# Mutating a nanobody against a Micrarchaeota DUF211 protein

The target is a DUF211 domain-containing protein from an unclassified Candidatus Micrarchaeota, and the sequence may cover just one domain.

Target sequence: MSMHRAWLRSSTYKKRYSMVKVKLLVLDVMKPIDPGTIELSKSLNELPDVHLVDITITEVERKVEAIKILIEGTDLNYEAIRKLLERHGASIHNVERVTTNKV

Starting nanobody (VHH): QVQLQESGGGLVQAGGSLRLSCAASGTTVSNNVMGWYRQAPGKEREFVATIFPAGVTDYADSVKGRFTISRDNAKNTVYLQMNSLKPEDTAVYYCAVYRFYEGRRGVRPAYWGQGTQVTVSS

The predicted pose of the binder on its target:
């Protein structure tokens, strides 16, 4: 069999790993008061493959909000989410929950 | 273990300026929400300023426009530049790091320095 088939098996191997996708993230986040949760939720939903964003404010302490963000989608990009949160002044302190699946 | 050490306090005339420093060890100031608080005799500790990892800052209304929080990540140090000082600014100033508590449902300043005295004379 030709080198073409060996190359295809290598491609299939990479595709098999890429078939494991992140479907759900639950994040513990500290953010400034602004932007508010509605604006932040809408911004997160504009990211590719994000289908649902649920934000709960768990406490507000002297200009610092503790929030829990649930993000559900088909192929979540953690680095894109982290960068978006940082652009809004927020910082991720813990990834509390991750769900993956094979597709 | 987190340790915070404030310095730069002292006696200053009203209208003067001071710069406070908070040297941190056991944590990285650029990765944490950092704050300044102050406590005058007989009063509760009150919020002064915060700085977030991304550099967003916020202030108590009583100091806005006069005080500036900043940091030097290479020195792992947070600063409070205090301008146009008033006798009402007299207090012990504390640096703090925010942490989650109660199973990550709440947030509060959790690690404090020993404080540095600022006295503003009229």
């Amino acid at each position: 069999m030709s080198m073409h088939r060996a190359w295809l098996r290598s491609s299939t191997y990479k595709k098999r790993y890429s078939m494991v996708k992140v479907k759900l993230l639950v994040l513990d986040v500290m953010k400034p008061i602004d932007p508010g949760t509605i604006e932040l939720s809408k911004s997160l939903n504009e990211l590719p493959d994000v289908h649902l964003v649920d934000i709960t404010i768990t406490e507000v302490e002297r200009k610092v909000e503790a929030i829990k963000i649930l993000i559900e989608g088909t192929d979540l990009n953690y680095e894109a989410i982290r960068k978006l949160l940082e652009r809004h002044g927020a910082s991720i302190h813990n990834v509390e929950r991750v769900t993956t699946n094979k597709v | 273990q987190v340790q915070l050490q404030e310095s730069g306090g002292g006696l200053v005339q009203a209208g003067g300026s001071l710069r406070l420093s908070c040297a941190a060890s056991g944590t990285t100031v650029s990765n944490n929400v950092m704050g300044w608080y102050r406590q005058a005799p007989g009063k509760e500790r009150e919020f002064v300023a915060t700085i977030f990892p991304a550099g967003v800052t916020d202030y108590a209304d009583s100091v806005k426009g006069r005080f500036t929080i900043s940091r030097d990540n290479a020195k792992n140090t947070v600063y409070l530049q205090m301008n146009s000082l008033k006798p009402e600014d007299t207090a012990v100033y504390y640096c703090a790091v925010y942490r989650f508590y109660e199973g990550r449902r709440g947030v509060r300043p959790a690690y404090w320095g020993q404080g540095t005295q600022v006295t503003v004379s009229s």

Residues are numbered sequentially along each chain, not by an antibody scheme. All structures and binding outcomes here are computed predictions, and none has been measured.

The site consists mostly of strands and neighboring loops. Target Met30, Val64 and Ala66 form a hydrophobic patch, with Pro32 and His93 nearby and charged residues, including Asp28, Glu59, Glu61, Lys63 and Lys68, around it.

In the starting model, the binder covers the patch with Val33 from CDR1, Phe52 from CDR2, and Tyr98, Phe100 and Val107 from CDR3. CDR2 also reaches target Gly89 and Ser91, while the CDR3 backbone hydrogen-bonds to target Thr58 and Glu59. Framework Phe47 lies against target Arg62 and Lys63.

## Mutant 1: p.Pro53Ile

Binder Pro53, in CDR2, rests against target Ser91 and is replaced by isoleucine. Predicted binding is far weaker than for the starting design, which remains the running best.

The mutant cannot be placed reliably, so there are no new contacts to read. Proline restricts the backbone, and it may hold the turn that presents binder Phe52 and Ala54 to the target.

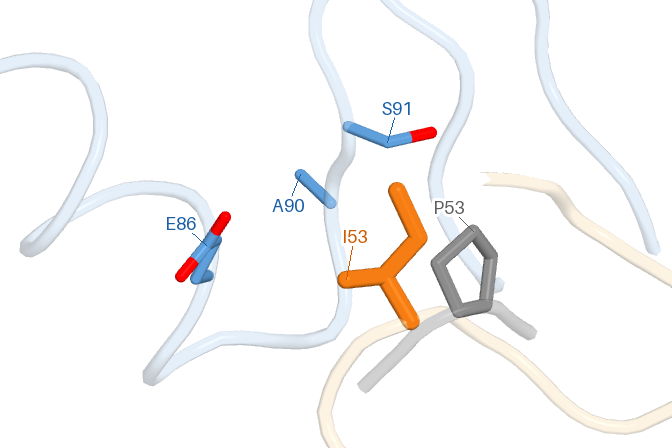
The p.Pro53Ile site, with the old side chain in gray, the new one in orange, and target Glu86, Ala90 and Ser91 in blue. The close-ups each come from a single predicted structure, whose polar contacts are dashed; a bond that most other predictions lack is treated as absent in the text.

## Mutant 2: p.Phe100Trp

Binder Phe100 sits among target Asp28, Val29, Met30, Ala66 and His93, and tryptophan enlarges its ring system. The result is a predicted loss, and the mutation is dropped.

No dependable pose emerges. With target residues already close around the phenyl ring, an indole is plausibly too bulky.

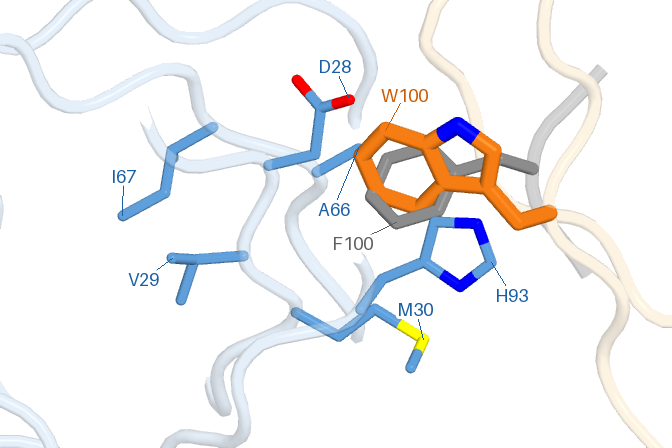
The p.Phe100Trp mutation among target Asp28, Met30, Ala66 and His93.

## Mutant 3: p.Tyr98His

Histidine replaces binder Tyr98, which lies on target Met30 and Val64. Computed binding goes down sharply, so tyrosine stays.

The modelled complex is too uncertain to inspect. A smaller, more polar ring probably makes a poor cover for these two hydrophobic side chains.

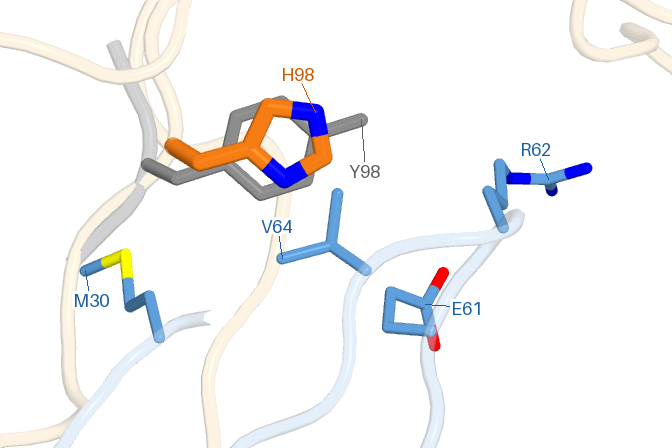
Close-up of p.Tyr98His with target Met30, Glu61, Arg62 and Val64.

## Mutant 4: p.Val56Ala

In CDR2, binder Val56 touches target Pro32 and Gly89, and alanine trims away its branches. This mutant is far inferior by the score, leaving the starting design in place.

Its position on the target is unresolved. Alanine may be too short to fill the space between CDR2 and these two target loops.

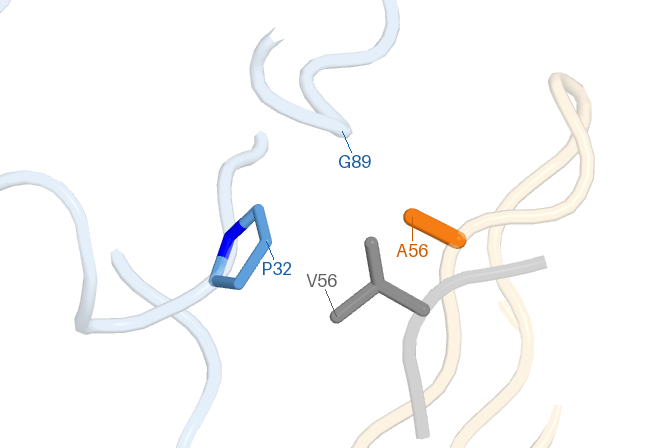
The p.Val56Ala mutation beside target Pro32 and Gly89.

## Mutant 5: p.Tyr101Asn

Binder Tyr101, in CDR3, both leans on target Glu59 and hydrogen-bonds to it. Changing it to asparagine is computed to be unfavorable, and the change is not kept.

There is no trustworthy pose to examine. Asparagine can donate a hydrogen bond, but it likely lacks the reach to meet the glutamate as tyrosine does.

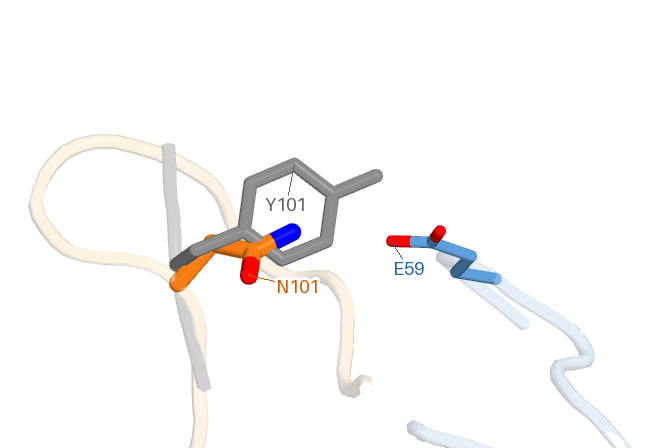
Close-up of p.Tyr101Asn with target Glu59.

## Mutant 6: p.Arg105Asn

Asparagine replaces binder Arg105, a CDR3 residue that contacts target Thr58 through a backbone hydrogen bond. Computed binding goes up, and this mutant becomes the running best.

Asn105 keeps that bond, and binder Pro109 now settles against target Glu61. The long cationic side chain appears dispensable. The benefit may come from a small shift in the loop, since the new contact lies away from the mutation.

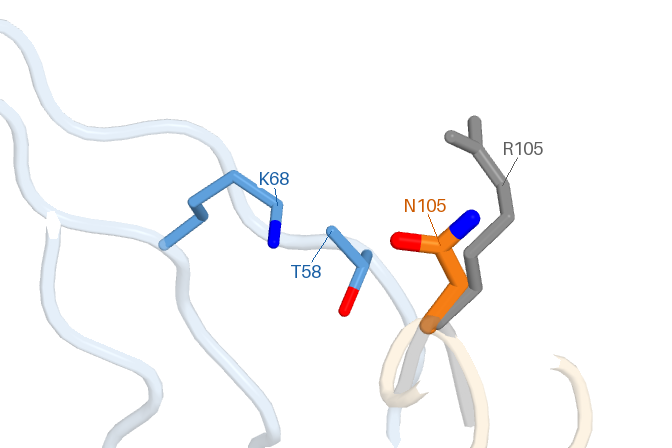
The p.Arg105Asn site with target Thr58 and Lys68.

## Mutant 7: p.Tyr101Arg

On the Asn105 background, binder Tyr101 still lies against target Glu59 and hydrogen-bonds to it, and here it becomes arginine. The predicted loss is large, and the running best is unchanged.

Despite its complementary charge, Arg101 finds no stable partner on the target, and binder Arg104 loses its packing against target Asp28. One possibility is that the two nearby arginines repel or crowd each other and disturb the loop.

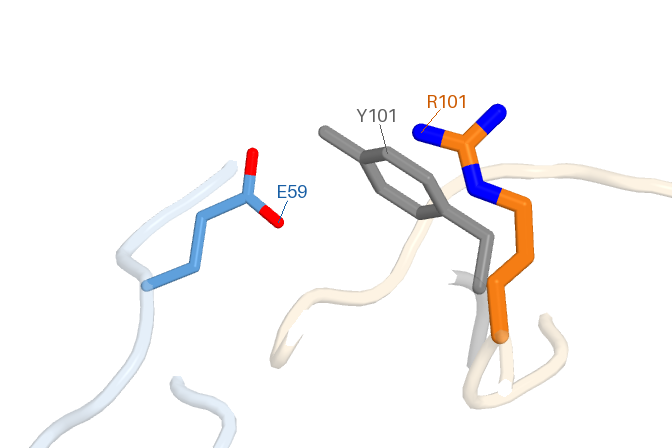
The p.Tyr101Arg mutation shown with target Glu59.

## Mutant 8: p.Arg104Gly

Binder Arg104 contacts target Asp28 and Asn94 and forms a salt bridge with the aspartate. Glycine removes the whole side chain. Predicted binding is stronger, so Gly104 joins Asn105 in the running best.

Gly104 only grazes target Asp28, Thr58 and Lys68, but binder Gly103 gains a backbone hydrogen bond to Lys68. Binder Tyr101 stops packing against target Glu59 while keeping its hydrogen bond. Glycine probably permits a backbone conformation that is worth more than the salt bridge, whose charges are costly to strip of water.

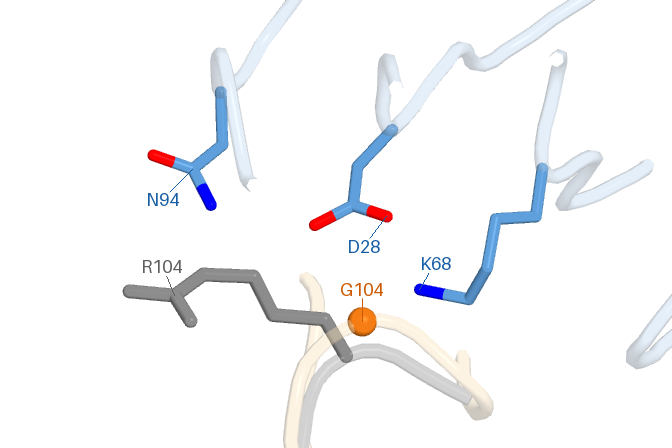
Close-up of p.Arg104Gly with target Asp28, Lys68 and Asn94.

## Mutant 9: p.Gly106His and p.Pro109Arg

Two CDR3 residues change together: binder Gly106, which brushes target Thr58 and Glu59, becomes histidine, and binder Pro109, which rests on target Glu61, becomes arginine. The pair is computed to be strongly unfavorable, and neither is retained.

The prediction offers no reliable arrangement of the complex. Glycine and proline both have unusual backbone preferences, so either replacement could distort the loop, and their effects cannot be separated.

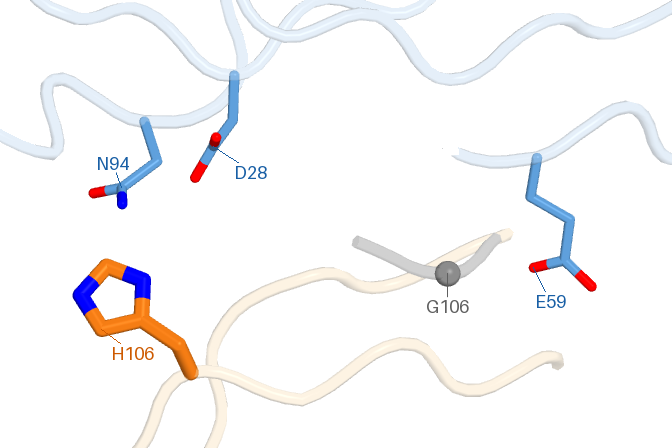
The p.Gly106His mutation, laid onto the earlier design's pose, with target Asp28, Glu59 and Asn94.

## Mutant 10: p.Tyr59Trp

Binder Tyr59, in CDR2, makes only glancing contact with target Lys63 and is exchanged for tryptophan. The mutant is superior by the score, and Trp59 is carried forward with Gly104 and Asn105.

Trp59 is just as peripheral as the tyrosine. The added contacts are elsewhere, between binder Val33 and target Val64 and between binder Val56 and target Gly89, the latter also seen in the starting model. This suggests an indirect effect on how the binder sits, though the contacts do not reveal a mechanism.

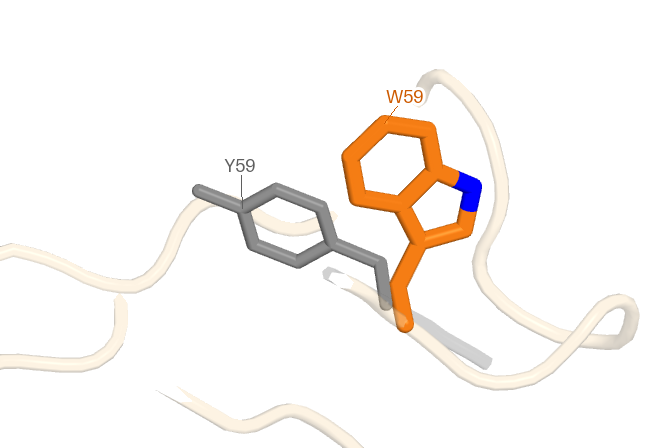
Close-up of p.Tyr59Trp, with no target residue near enough to be drawn.

## Mutant 11: p.Thr50Ile

In the running best, binder Thr50 of CDR2 touches target Val64. Substituting isoleucine leaves computed binding about the same, so threonine stays.

Ile50 keeps the contact, while target Val64 gains binder Val107 as a neighbor and loses binder Val33. The packing seems merely to be redistributed, with either beta-branched residue fitting.

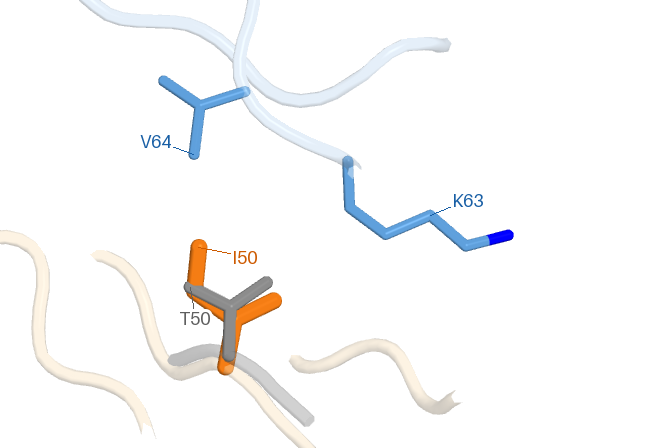
The p.Thr50Ile site with target Lys63 and Val64.

## Mutant 12: p.Tyr101Arg

Arginine again replaces binder Tyr101, which now has only its hydrogen bond to target Glu59, in a design carrying Trp59, Gly104 and Asn105. Predicted binding is essentially unchanged, and the running best keeps tyrosine.

This time Arg101 lies along target Glu59 and forms a salt bridge with it. The backbone hydrogen bond to target Thr58 passes from binder Asn105 to Gly106, and binder Val107 picks up target Val64. The absence of Arg104 may explain why a mutation so costly in mutant 7 is now tolerated, although the backgrounds also differ at binder position 59.

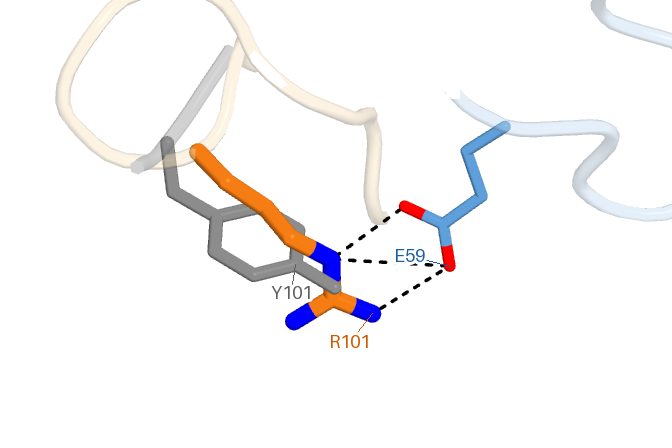
Close-up of p.Tyr101Arg beside target Glu59.

## Mutant 13: p.Thr50Gln

Binder Thr50, against target Val64, now becomes glutamine. Computed binding drops steeply, and the mutation is discarded.

No credible pose is found. Since threonine and isoleucine perform alike, the position probably needs a compact, branched shape and cannot house a long polar amide beside the valine.

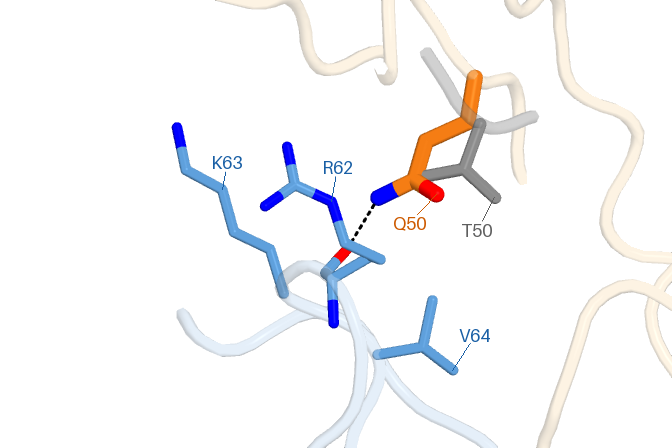
The p.Thr50Gln mutation with target Arg62, Lys63 and Val64.

## Mutant 14: p.Phe100Leu and p.Tyr101Arg

Leucine replaces binder Phe100, which contacts target Asp28, Val29, Met30, Ala66 and His93, and arginine replaces binder Tyr101, the hydrogen-bond partner of target Glu59. Together they give a predicted gain, and both enter the running best.

Leu100 keeps target Asp28, Met30 and His93 but no longer reaches Val29 or Ala66. The rest repeats mutant 12: Arg101 forms its salt bridge, binder Gly106 takes over the bond to target Thr58, and binder Val107 meets target Val64.

Because arginine alone is neutral on this background, the gain points to leucine, at least in the company of Arg101. A smaller, more adaptable side chain may seat more easily, which also fits the predicted loss with tryptophan.

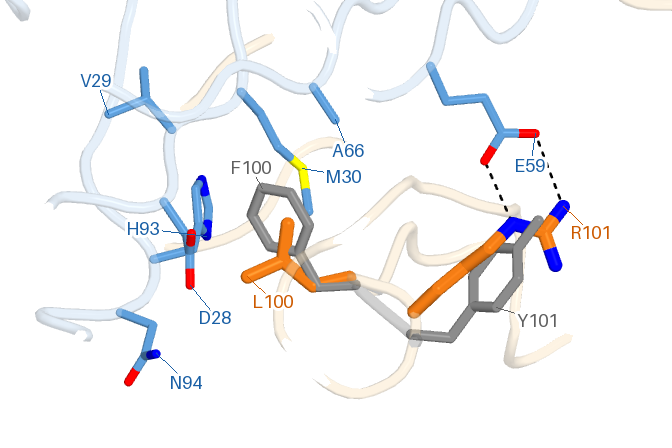
The p.Phe100Leu and p.Tyr101Arg mutations with target Asp28, Met30, Glu59, Ala66 and His93.

## Mutant 15: p.Asp58Leu and p.Gly104Glu

Binder Asp58, which lies against target Lys63, becomes leucine, and binder Gly104, which skims target Asp28, Thr58 and Lys68, becomes glutamate. Predicted binding is much weaker, and the running best stands.

The mutant has no well-defined placement, and either mutation could be responsible. Leucine removes a negative charge beside target Lys63, while glutamate adds one near target Asp28 and takes away glycine's backbone freedom.

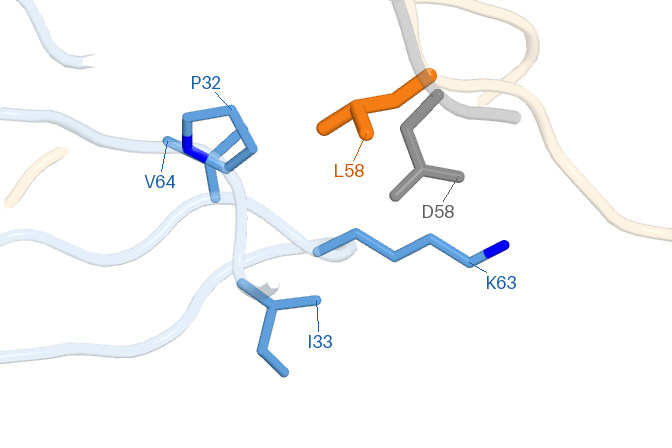
Close-up of p.Asp58Leu with target Pro32, Ile33, Lys63 and Val64.

## Mutant 16: p.Val107Ala

Binder Val107 spans target Met30, Val64 and Ala66 and makes a backbone hydrogen bond to target Glu59. Shortening it to alanine brings a large predicted loss, so valine is kept.

Ala107 holds on to Met30 and the backbone bond but loses Val64 and Ala66. Binder Thr50 also leaves target Val64, and a hydrogen bond from framework Tyr37 to target Glu61 disappears. The valine likely anchors CDR3 on the patch and helps seat the surrounding interface.

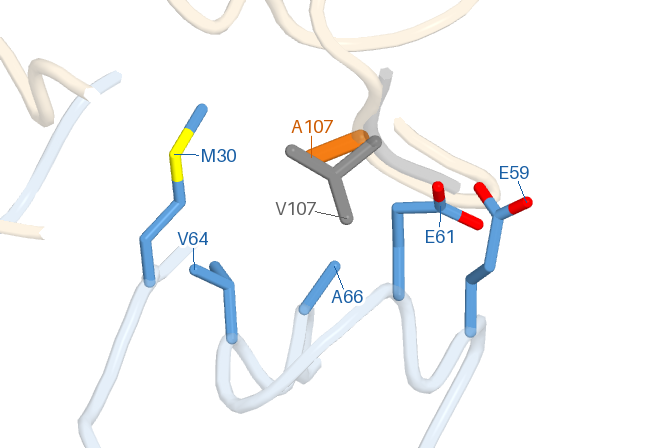
The p.Val107Ala site with target Met30, Glu59, Glu61, Val64 and Ala66.

## The final design

The best design is mutant 14, carrying p.Tyr59Trp, p.Phe100Leu, p.Tyr101Arg, p.Arg104Gly and p.Arg105Asn. It is far superior to the start by the score, and its interface is predicted with confidence.

Final sequence: QVQLQESGGGLVQAGGSLRLSCAASGTTVSNNVMGWYRQAPGKEREFVATIFPAGVTDWADSVKGRFTISRDNAKNTVYLQMNSLKPEDTAVYYCAVYRLREGGNGVRPAYWGQGTQVTVSS

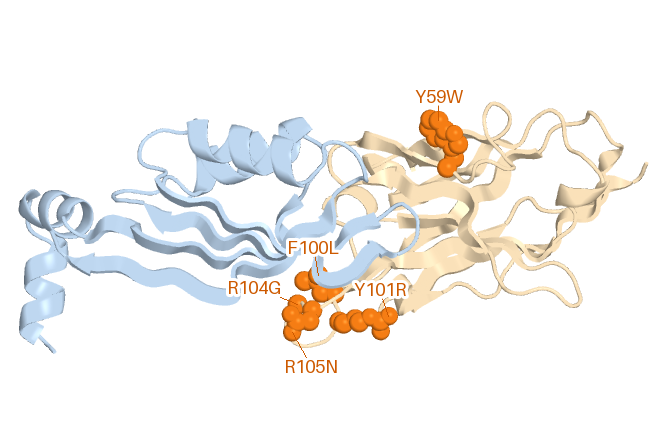
The whole final complex, with the target in pale blue, the binder in pale orange, and side chains that differ from the start as orange spheres.

## What this target wants from a binder

The predictions favor a closely fitted hydrophobic cover over target Met30, Val64 and Ala66. Binder Tyr98 and Val107 are central, with Val33 and Phe52 alongside. Binder position 50 suits threonine or isoleucine, and position 100 does best with leucine, tested only together with Arg101. In CDR2, the predictions favor keeping Pro53 against target Ser91 and Val56 against target Pro32 and Gly89, with tryptophan at the peripheral binder position 59.

At the polar rim, they favor a CDR3 that makes backbone hydrogen bonds to target Thr58, Glu59 and Lys68, with glycine at binder position 104 and asparagine at 105. Binder position 101 suits a side chain long enough to reach target Glu59, either tyrosine or, in the later background lacking Arg104, arginine.

The predictions disfavor alanine at binder positions 56 and 107, isoleucine at 53, glutamine at 50, histidine at 98, tryptophan at 100, asparagine at 101, and Arg101 alongside Arg104. They also disfavor binder His106 with Arg109, and Leu58 with Glu104, though these are judged only as pairs.